The target is the minor capsid protein from Bacillaceae, possibly a single domain of it.

Target sequence: MNVEQLVLDVLNEQSYDVPVVSPILLEENSIAVMGMTTNEYRHYYDGAKEQSFLFQVLVRHDVQFEAYRTLLQIVNDLLRTEGASNSDSYDFKKITITEDPKKIVQADEYYIFGAQFSADLYIRGVVNND

Starting binder sequence: GTTTETENDYKLPVEKNGKEDDASLKIKWTTTTDGDTTKETVSLSLTAKGVSIPLLMPAKDYDKIKEVDFFGIKLTPEAKKQLENQ

Structure prediction before any mutation:
């Protein structure tokens, strides 16, 4: 399972003024999603499992307020993710913030703001029903 | 395609919540060449108290950085001098 793609799928359902990419920021205004740590913490007899992963979202923008505003919008969109992302293979049980939105980088021509999150997933097992 | 990597490790004094601490900063440069296309990226990974905070960006963005703050872990002036002398 590509955990970055799961988060990208959630964000791509929203409308942002800049591209959403993974795992590396573009050389222009952009949003990057990068997976960090994955922890599988429960297995079920039907092959289903519960899994948590940490991920980071960065927003690069040449206007400081726009980087911050976009990141806050992303936070709101991720925190409102309900227990189903409308996939037959997994559900988001919840997403929580592990590092609040902050300015990470200040440069001459751009700013990067970032936040970190934890996502809990329920991943459905594959069961053969003869 | 060809990929080359250069990695430097630094043990740097940092400050978090007004308290000095030591952190490991790894800076890894990666160059990937595929035909006529060359991409250079830099990864800054700060590890403090067992927590690693990665920041992955194109290499040319690294040269323009003025300030870095890893979620409240700031480089001390002494650490900045150490990095500038590289």
């Amino acid at each position: 399972m590509n955990v970055e793609q799961l988060v990208l799928d959630v964000l791509n359902e929203q409308s942002y003024d800049v591209p959403v990419v993974s795992p590396i920021l573009l050389e222009e205004n952009s949003i990057a999603v990068m997976g960090m740590t994955t922890n599988e913490y429960r297995h079920y007899y039907d092959g289903a499992k519960e899994q948590s992963f940490l991920f980071q979202v960065l927003v690069r923008h040449d206007v400081q307020f726009e980087a911050y505003r976009t990141l806050l919008q992303i936070v709101n969109d991720l925190l409102r993710t309900e227990g189903a992302s409308n996939s037959d293979s997994y559900d988001f049980k919840k997403i929580t913030i592990t590092e609040d939105p902050k300015k990470i980088v200040q440069a001459d021509e751009y700013y990067i703001f970032g936040a970190q999150f934890s996502a809990d997933l329920y991943i459905r097992g594959v069961v053969n029903n003869d | 395609g060809t990929t080359t990597e250069t990695e430097n490790d630094y043990k740097l004094p940092v400050e978090k919540n007004g308290k000095e601490d030591d952190a490991s900063l790894k800076i890894k440069w990666t160059t990937t060449t595929d035909g006529d296309t060359t991409k250079e990226t830099v990864s800054l990974s700060l590890t403090a108290k067992g927590v690693s905070i990665p920041l992955l960006m194109p290499a040319k963005d690294y040269d323009k950085i003025k300030e870095v703050d890893f979620f409240g872990i700031k480089l001390t002036p002494e650490a900045k001098k150490q990095l500038e002398n590289q």

The structures and outcomes described here come from a structural model, so they are plausible predictions that have not been checked by measurement.

The first candidate carried two swaps in the binder's fourth strand, P54I and M57L, and its predicted affinity was about the same as that of the starting design. The model could not place the starting binder reliably, so there were no earlier contacts to compare. In the candidate, I54 rested on the target's M34, while L57 only grazed the target's Y110 and I112. Neither swap was kept.

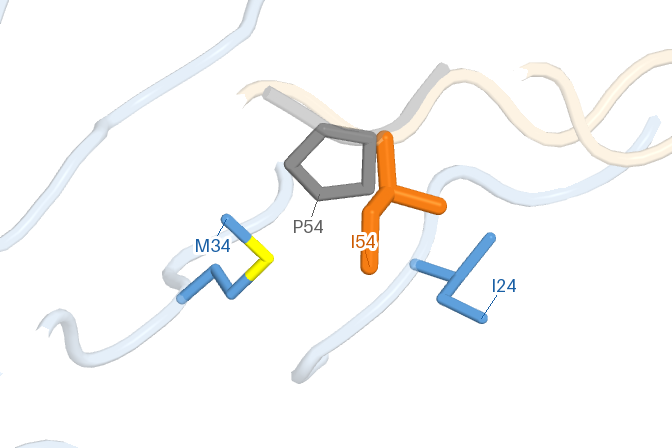
P54I near target I24 and M34, with the old binder overlaid on the new pose, the old side chain in gray, the new one in orange and target residues in blue. Throughout, dashed lines are the polar contacts of just the one model drawn; some don't hold up in repeat predictions, and the text doesn't count them.

A candidate combining K11T, D21E, L55I and M57L came out far ahead in the prediction. Binder T11 and E21 had no consistent contact with the target, and L57 merely brushed target I24, L25, Y110 and I112. Binder I55, however, packed against the target's I104. Isoleucine branches at its beta carbon and favors strands, so it may have steadied the fourth strand while offering a hydrophobic contact, though none of the swaps was tested alone. All four were carried forward as the best design so far.

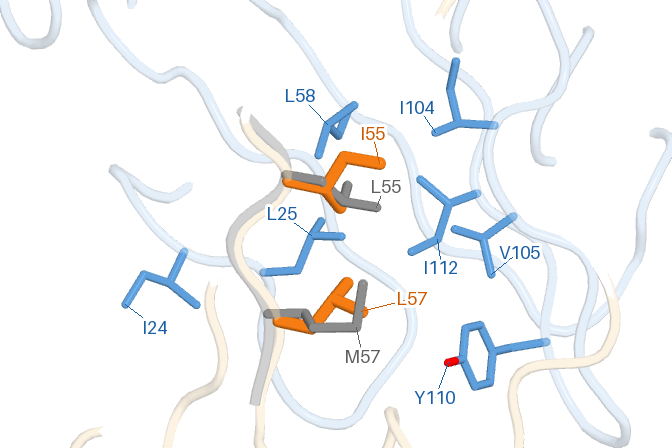
L55I and M57L, with target I24, L25, L58, I104, V105, Y110 and I112.

With S43A and V68I added, predicted affinity was higher. Binder position 43, in the third strand, had no lasting target contact as either residue. In the fifth strand, V68 had only just reached the target's I104 and V105, whereas I68, one carbon larger, sat firmly against V105. That closer fit may have outweighed the loss of a backbone hydrogen bond between binder K64 and target D108, although A43 could also have contributed. This candidate became the best design so far.

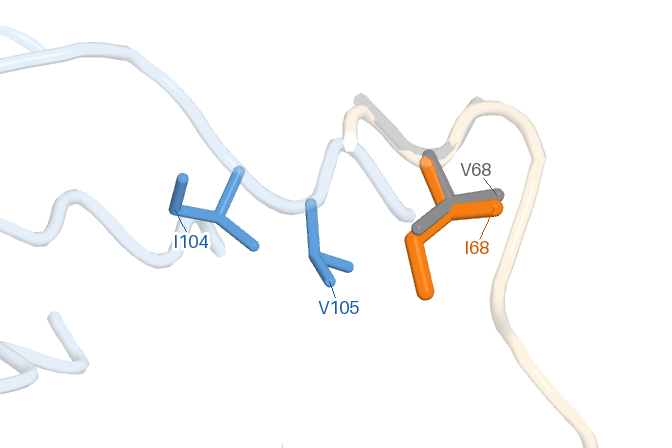
V68I beside target I104 and V105.

S24T, in the binder's second strand, was predicted to be harmful. Neither serine nor threonine engaged the target. Elsewhere, binder L56 and P58 picked up packing on target P23 and L26, respectively, and the bond from binder K64 to target D108 returned. These contacts did not explain the decline, and S24 stayed.

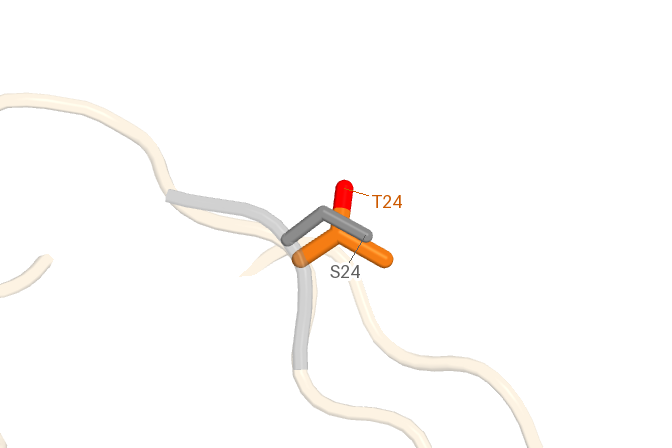
S24T, with no target residue close enough to draw.

The F71S candidate fell far behind in the prediction. From a loop of the binder, F71 had lain against target Q56, E99, K102, I104, G114, A115 and Q116. Glycine and alanine leave room on a sheet's surface for a ring, and the longer side chains around them can line it with their carbon atoms. Serine was presumably too small and polar to fill that space, and the model no longer settled on a binding position.

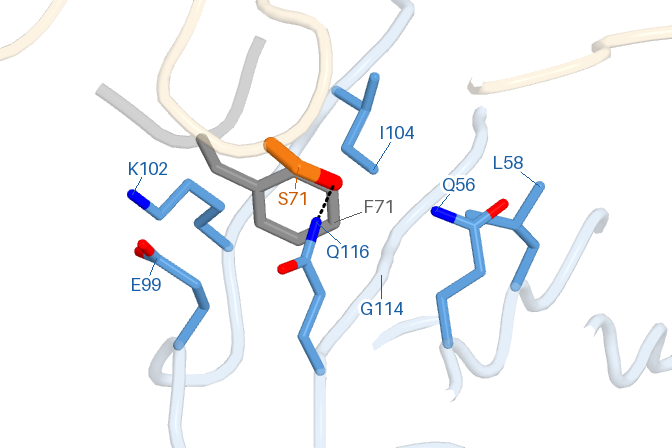
F71S among target Q56, L58, E99, K102, I104, G114 and Q116.

F71W, at the same position, gave a much lower predicted affinity. Tryptophan occupied largely the same site, adding the target's L58 and losing its K102, while binder P54 came away from target M36. The larger ring may have fitted only by displacing the neighboring part of the interface, which suggested that being aromatic was not enough.

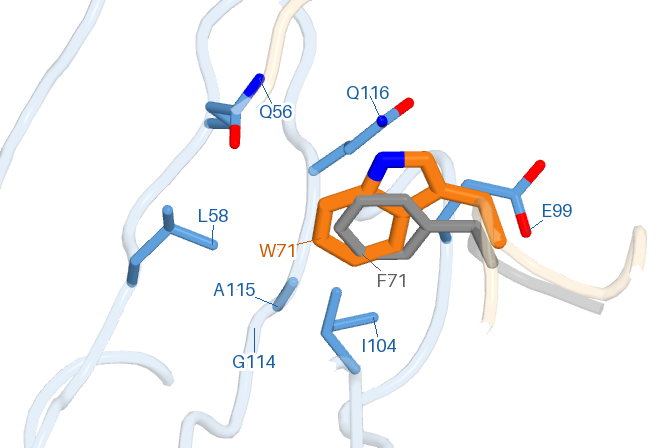
F71W among target Q56, L58, E99, I104, G114, A115 and Q116.

F71D was predicted to be very harmful, and it left the binder without a dependable placement. Aspartate would have removed the ring's packing and brought a negative charge near the target's E99. Taken together, the smaller, larger and charged replacements pointed to a site well matched to phenylalanine, which was retained.

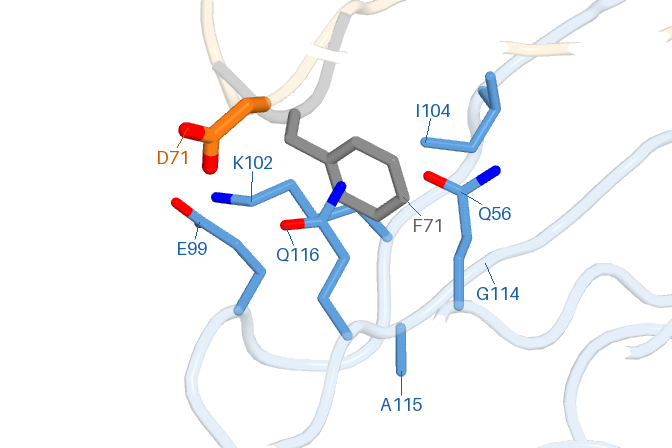
F71D overlaid on the earlier design's pose, with target Q56, E99, K102, I104, G114, A115 and Q116.

With P54S, the binder came out behind in the prediction. Its P54 had packed on the target's M34 and M36 and made a backbone hydrogen bond to the target's Q56. Serine preserved the bond but lost both methionines, and the return of the bond between binder K64 and target D108 did not compensate. The nonpolar surface of the proline ring was probably what this patch required, so the swap was dropped.

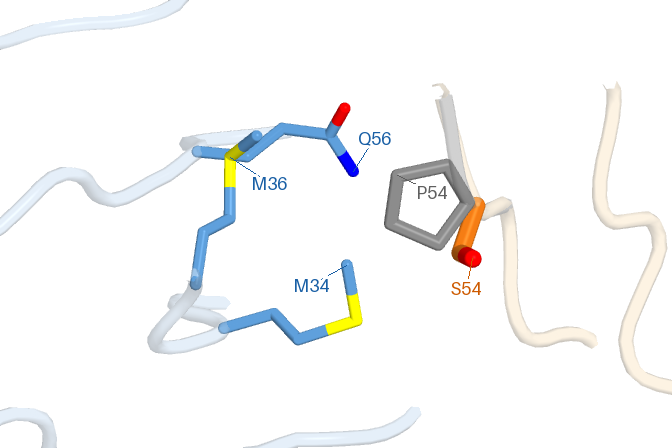
P54S with target M34, M36 and Q56.

Predicted affinity was far lower with K66P. In the binder's fifth strand, K66 had paired its backbone with target Q106, packed on A107 and formed a salt bridge with D108. Proline has neither an amide hydrogen for strand pairing nor a positive charge, and it held none of these contacts. The binder shifted, and its T41, P54 and I55 lost packing on target I24, M36 and I104, respectively. New polar contacts to target E27, D108 and Y110 did not make up the difference.

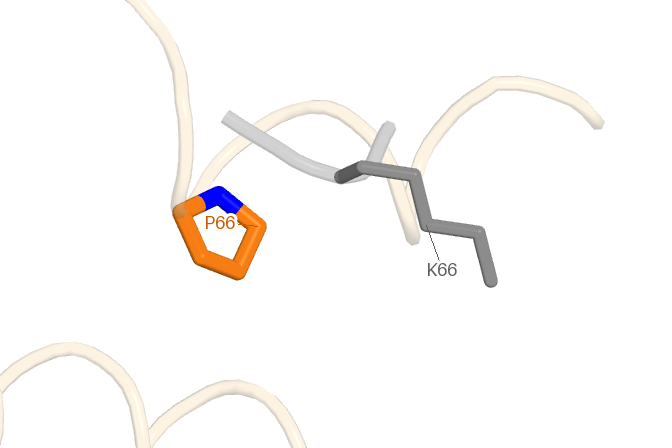
K66P, with the old binder overlaid on the new pose and no target residue close enough to draw.

Pairing S52N with K66P also put the candidate far behind in the prediction. Binder S52 had stood clear of the target, and N52 only skimmed target M34, M36 and Q56. P66 again lost the lysine's contacts and the binder moved, with its I55 leaving target I104 and its P58 leaving target L25 and E27. Since K66P had been so costly alone, it was the likely cause here too.

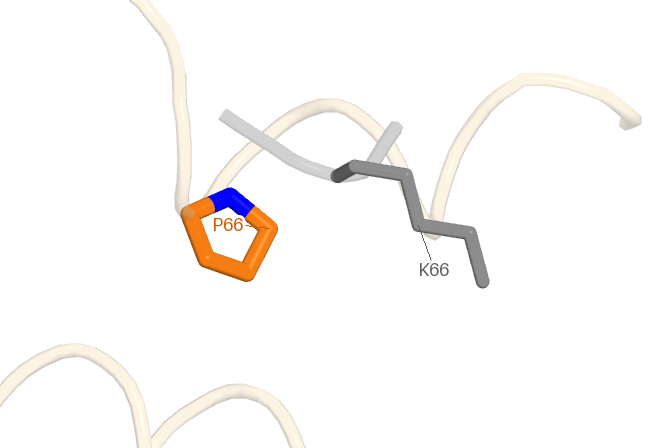
K66P in the candidate with S52N, with the old binder overlaid on the new pose and no target residue close enough to draw.

L56V and G72A together were predicted to be very harmful. Binder V56 still packed on target I24 and M34, as leucine had, and position 72 exchanged a faint touch on target K102 for one on E99. Binder P54 lost target M36 and binder P58 lost target L25, although binder D69 gained a salt bridge to target K102. The shorter valine may have changed how the fourth strand sat, or alanine may have strained the loop beside binder F71, but the two effects could not be separated. Both swaps were discarded.

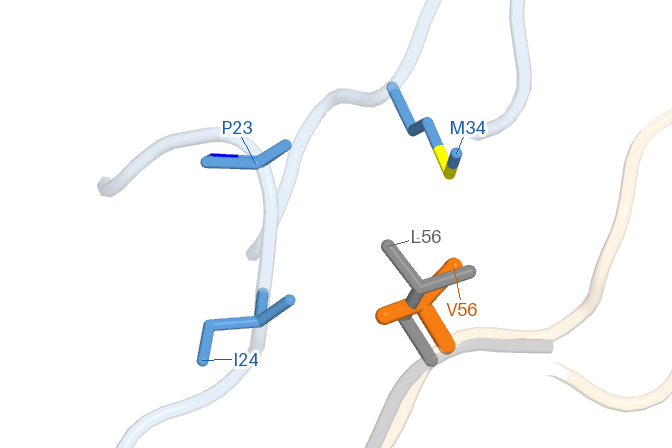
L56V with target P23, I24 and M34.

W29K, in the binder's second strand, came out ahead in the prediction. Neither residue had a stable contact with the target, so the interface offered no direct explanation. Replacing a bulky aromatic with a flexible, charged side chain may have suited the binder's own fold or surface. The swap was carried into the best design so far.

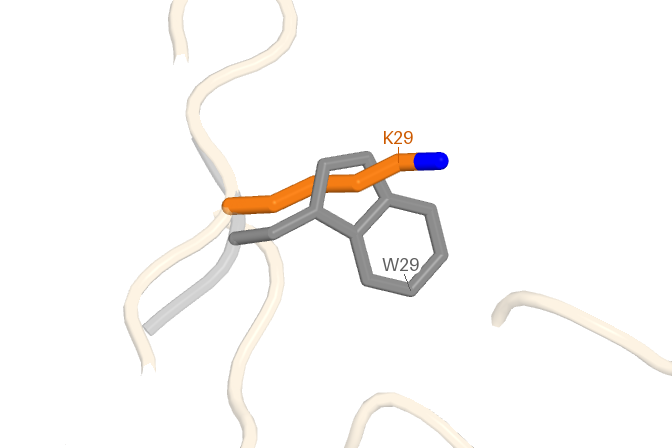
W29K, with no target residue close enough to draw.

A candidate bearing P54L, L56F, L57K and P58H had a far lower predicted affinity, and the model could not position it with any certainty. In the binder's fourth strand, P54 had covered target M34 and M36, L56 had covered P23, I24 and M34, and P58 had lain on I24, L25 and E27, with L57 contributing little. The swaps removed both prolines and added bulk and charge along a mostly nonpolar surface. Any of these changes could have been responsible, and none was kept.

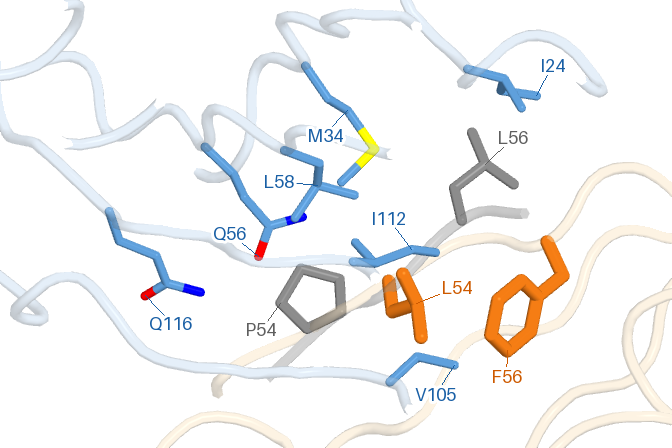
P54L and L56F, with target I24, M34, Q56, L58, V105, I112 and Q116.

I53N was predicted to do considerable harm. Both residues made only glancing contact with the target's Q116, yet binder P54 lost its packing on target M36 and binder D61 lost its packing on target R60. Asparagine is polar and less inclined to form strands, so the isoleucine may have been supporting the fourth strand from within the binder. I53 remained.

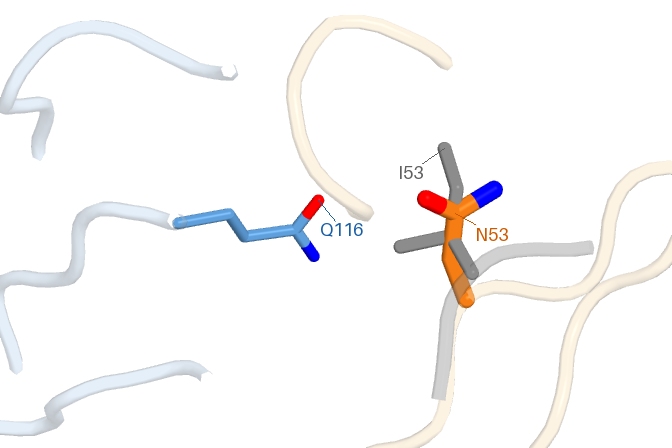
I53N beside target Q116.

The candidate with K64H and K66A finished far behind in the prediction. In the binder's helix, K64 had hovered near target A107, D108 and Y110, and H64 packed more closely, on V105 and A107. A66, however, lost the backbone pairing with target Q106, the packing on A107 and the salt bridge to D108. Binder I65 also left target V105, and binder D61 lost its packing on target R60. Alanine can still donate a backbone hydrogen bond, so the lysine side chain itself may have been holding the strand in place, although H64 could share the blame.

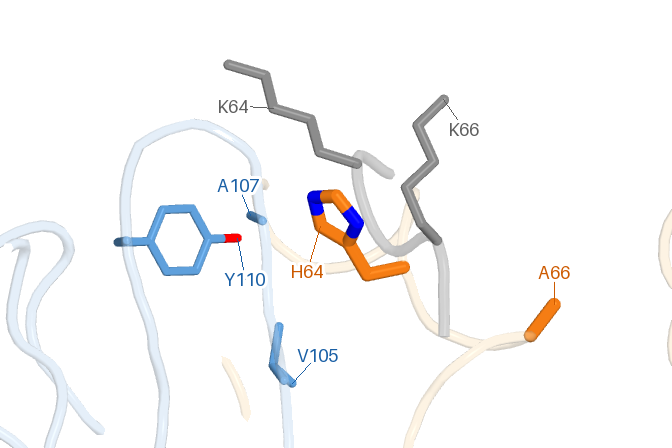
K64H and K66A, with the old binder overlaid on the new pose, near target V105, A107 and Y110.

With L56Y and D69Q, predicted affinity was again much lower. Binder Y56 packed on the same target residues as leucine had, P23, I24 and M34. Binder Q69 kept the aspartate's backbone pairing with target I104 and added a hydrogen bond to the backbone of target K103. The contacts did not account for so large a drop. Tyrosine may have crowded its site, or the lost negative charge may have mattered near the target's K102 and K103. Neither swap was adopted.

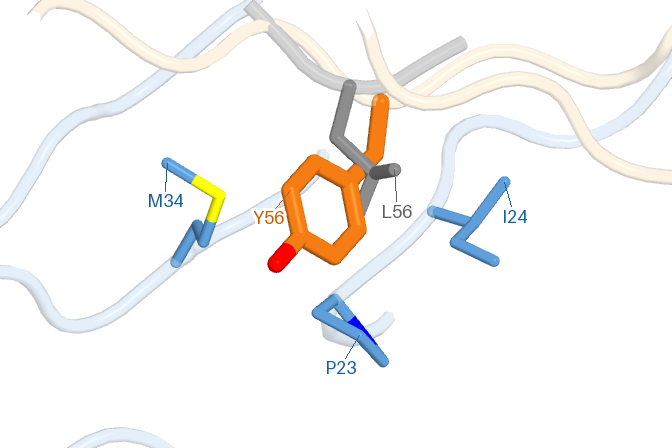
L56Y with target P23, I24 and M34.

I65M with E67K was predicted to be harmless, though no better. In the binder loop leading into the fifth strand, M65 packed on target V105 just as isoleucine had. Binder K67 retained the backbone pairing with target Q106, which probably explained why reversing its charge was tolerated. The best design so far was unchanged.

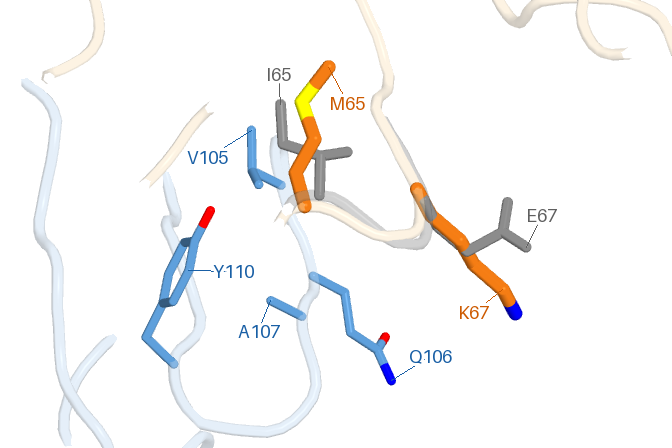
I65M and E67K, with target V105, Q106, A107 and Y110.

Restoring the original valine with I68V left the candidate far behind in the prediction. Binder I68 had packed on target V105, and without its extra carbon the model found no trustworthy arrangement of the complex. This supported the idea that V68I had contributed to the earlier gain. Valine had still allowed a defined complex before S43A and W29K were added, however, so the size of the effect seemed to depend on the rest of the binder.

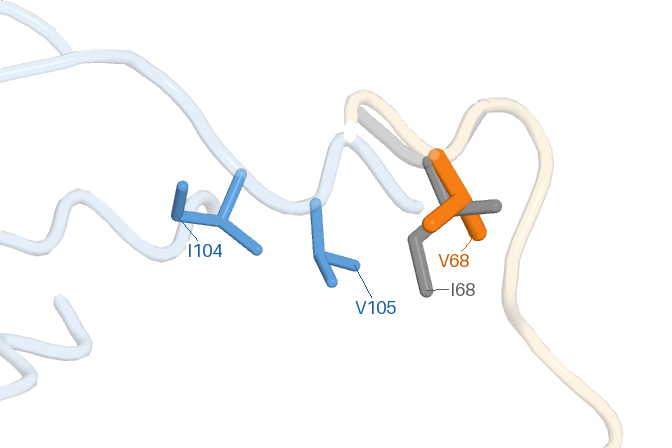
I68V beside target I104 and V105.

The best design overall was therefore the W29K candidate, which differed from the start by K11T, D21E, W29K, S43A, L55I, M57L and V68I. It came out far ahead of the starting design in the prediction, and its interface was modelled with confidence.

Final binder sequence: GTTTETENDYTLPVEKNGKEEDASLKIKKTTTTDGDTTKETVALSLTAKGVSIPILLPAKDYDKIKEIDFFGIKLTPEAKKQLENQ

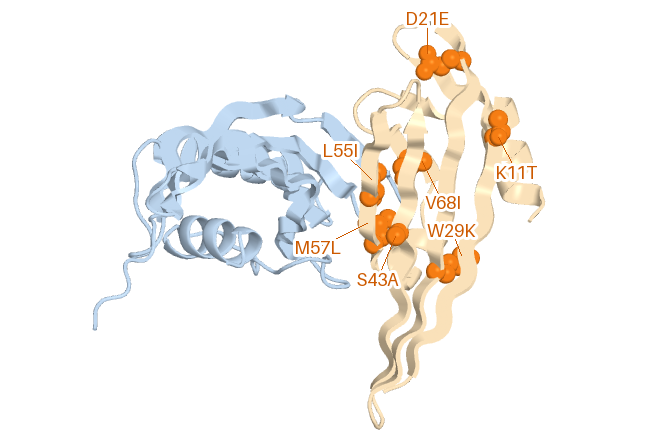
The whole final complex, with the target in pale blue, the binder in pale orange and the side chains that differ from the start as orange spheres.

For this target, the predictions favored a binder that paired a strand with the target's I104 and Q106, using the backbones of binder K66, E67 and D69. Along that stretch they preferred lysine at 66 to reach target D108, isoleucine at 68 against target V105, and a hydrophobic residue at 65, either isoleucine or methionine. Just beyond it, they favored phenylalanine at binder position 71, lying over target G114 and A115.

On the binder's fourth strand, the preferred side chains were nonpolar and of moderate size: P54 on target M34 and M36, I55 on target I104, L56 on target P23, I24 and M34, and P58 on target I24, L25 and E27, with I53 apparently supporting them. Binder T41 also packed on target I24, and the helix supplied complementary charges, binder K60 for target E27 and binder D61 for target R60, although these positions were never varied.

The predictions argued against proline at binder position 66, valine at 68, small polar residues at 53 and 54, and a smaller, larger or charged substitute for F71. Alanine at 66 and resizing L56 also looked unfavorable, but were seen only alongside other swaps. Added contacts at the edges did not rescue candidates that had lost the central strand pairing or hydrophobic fit.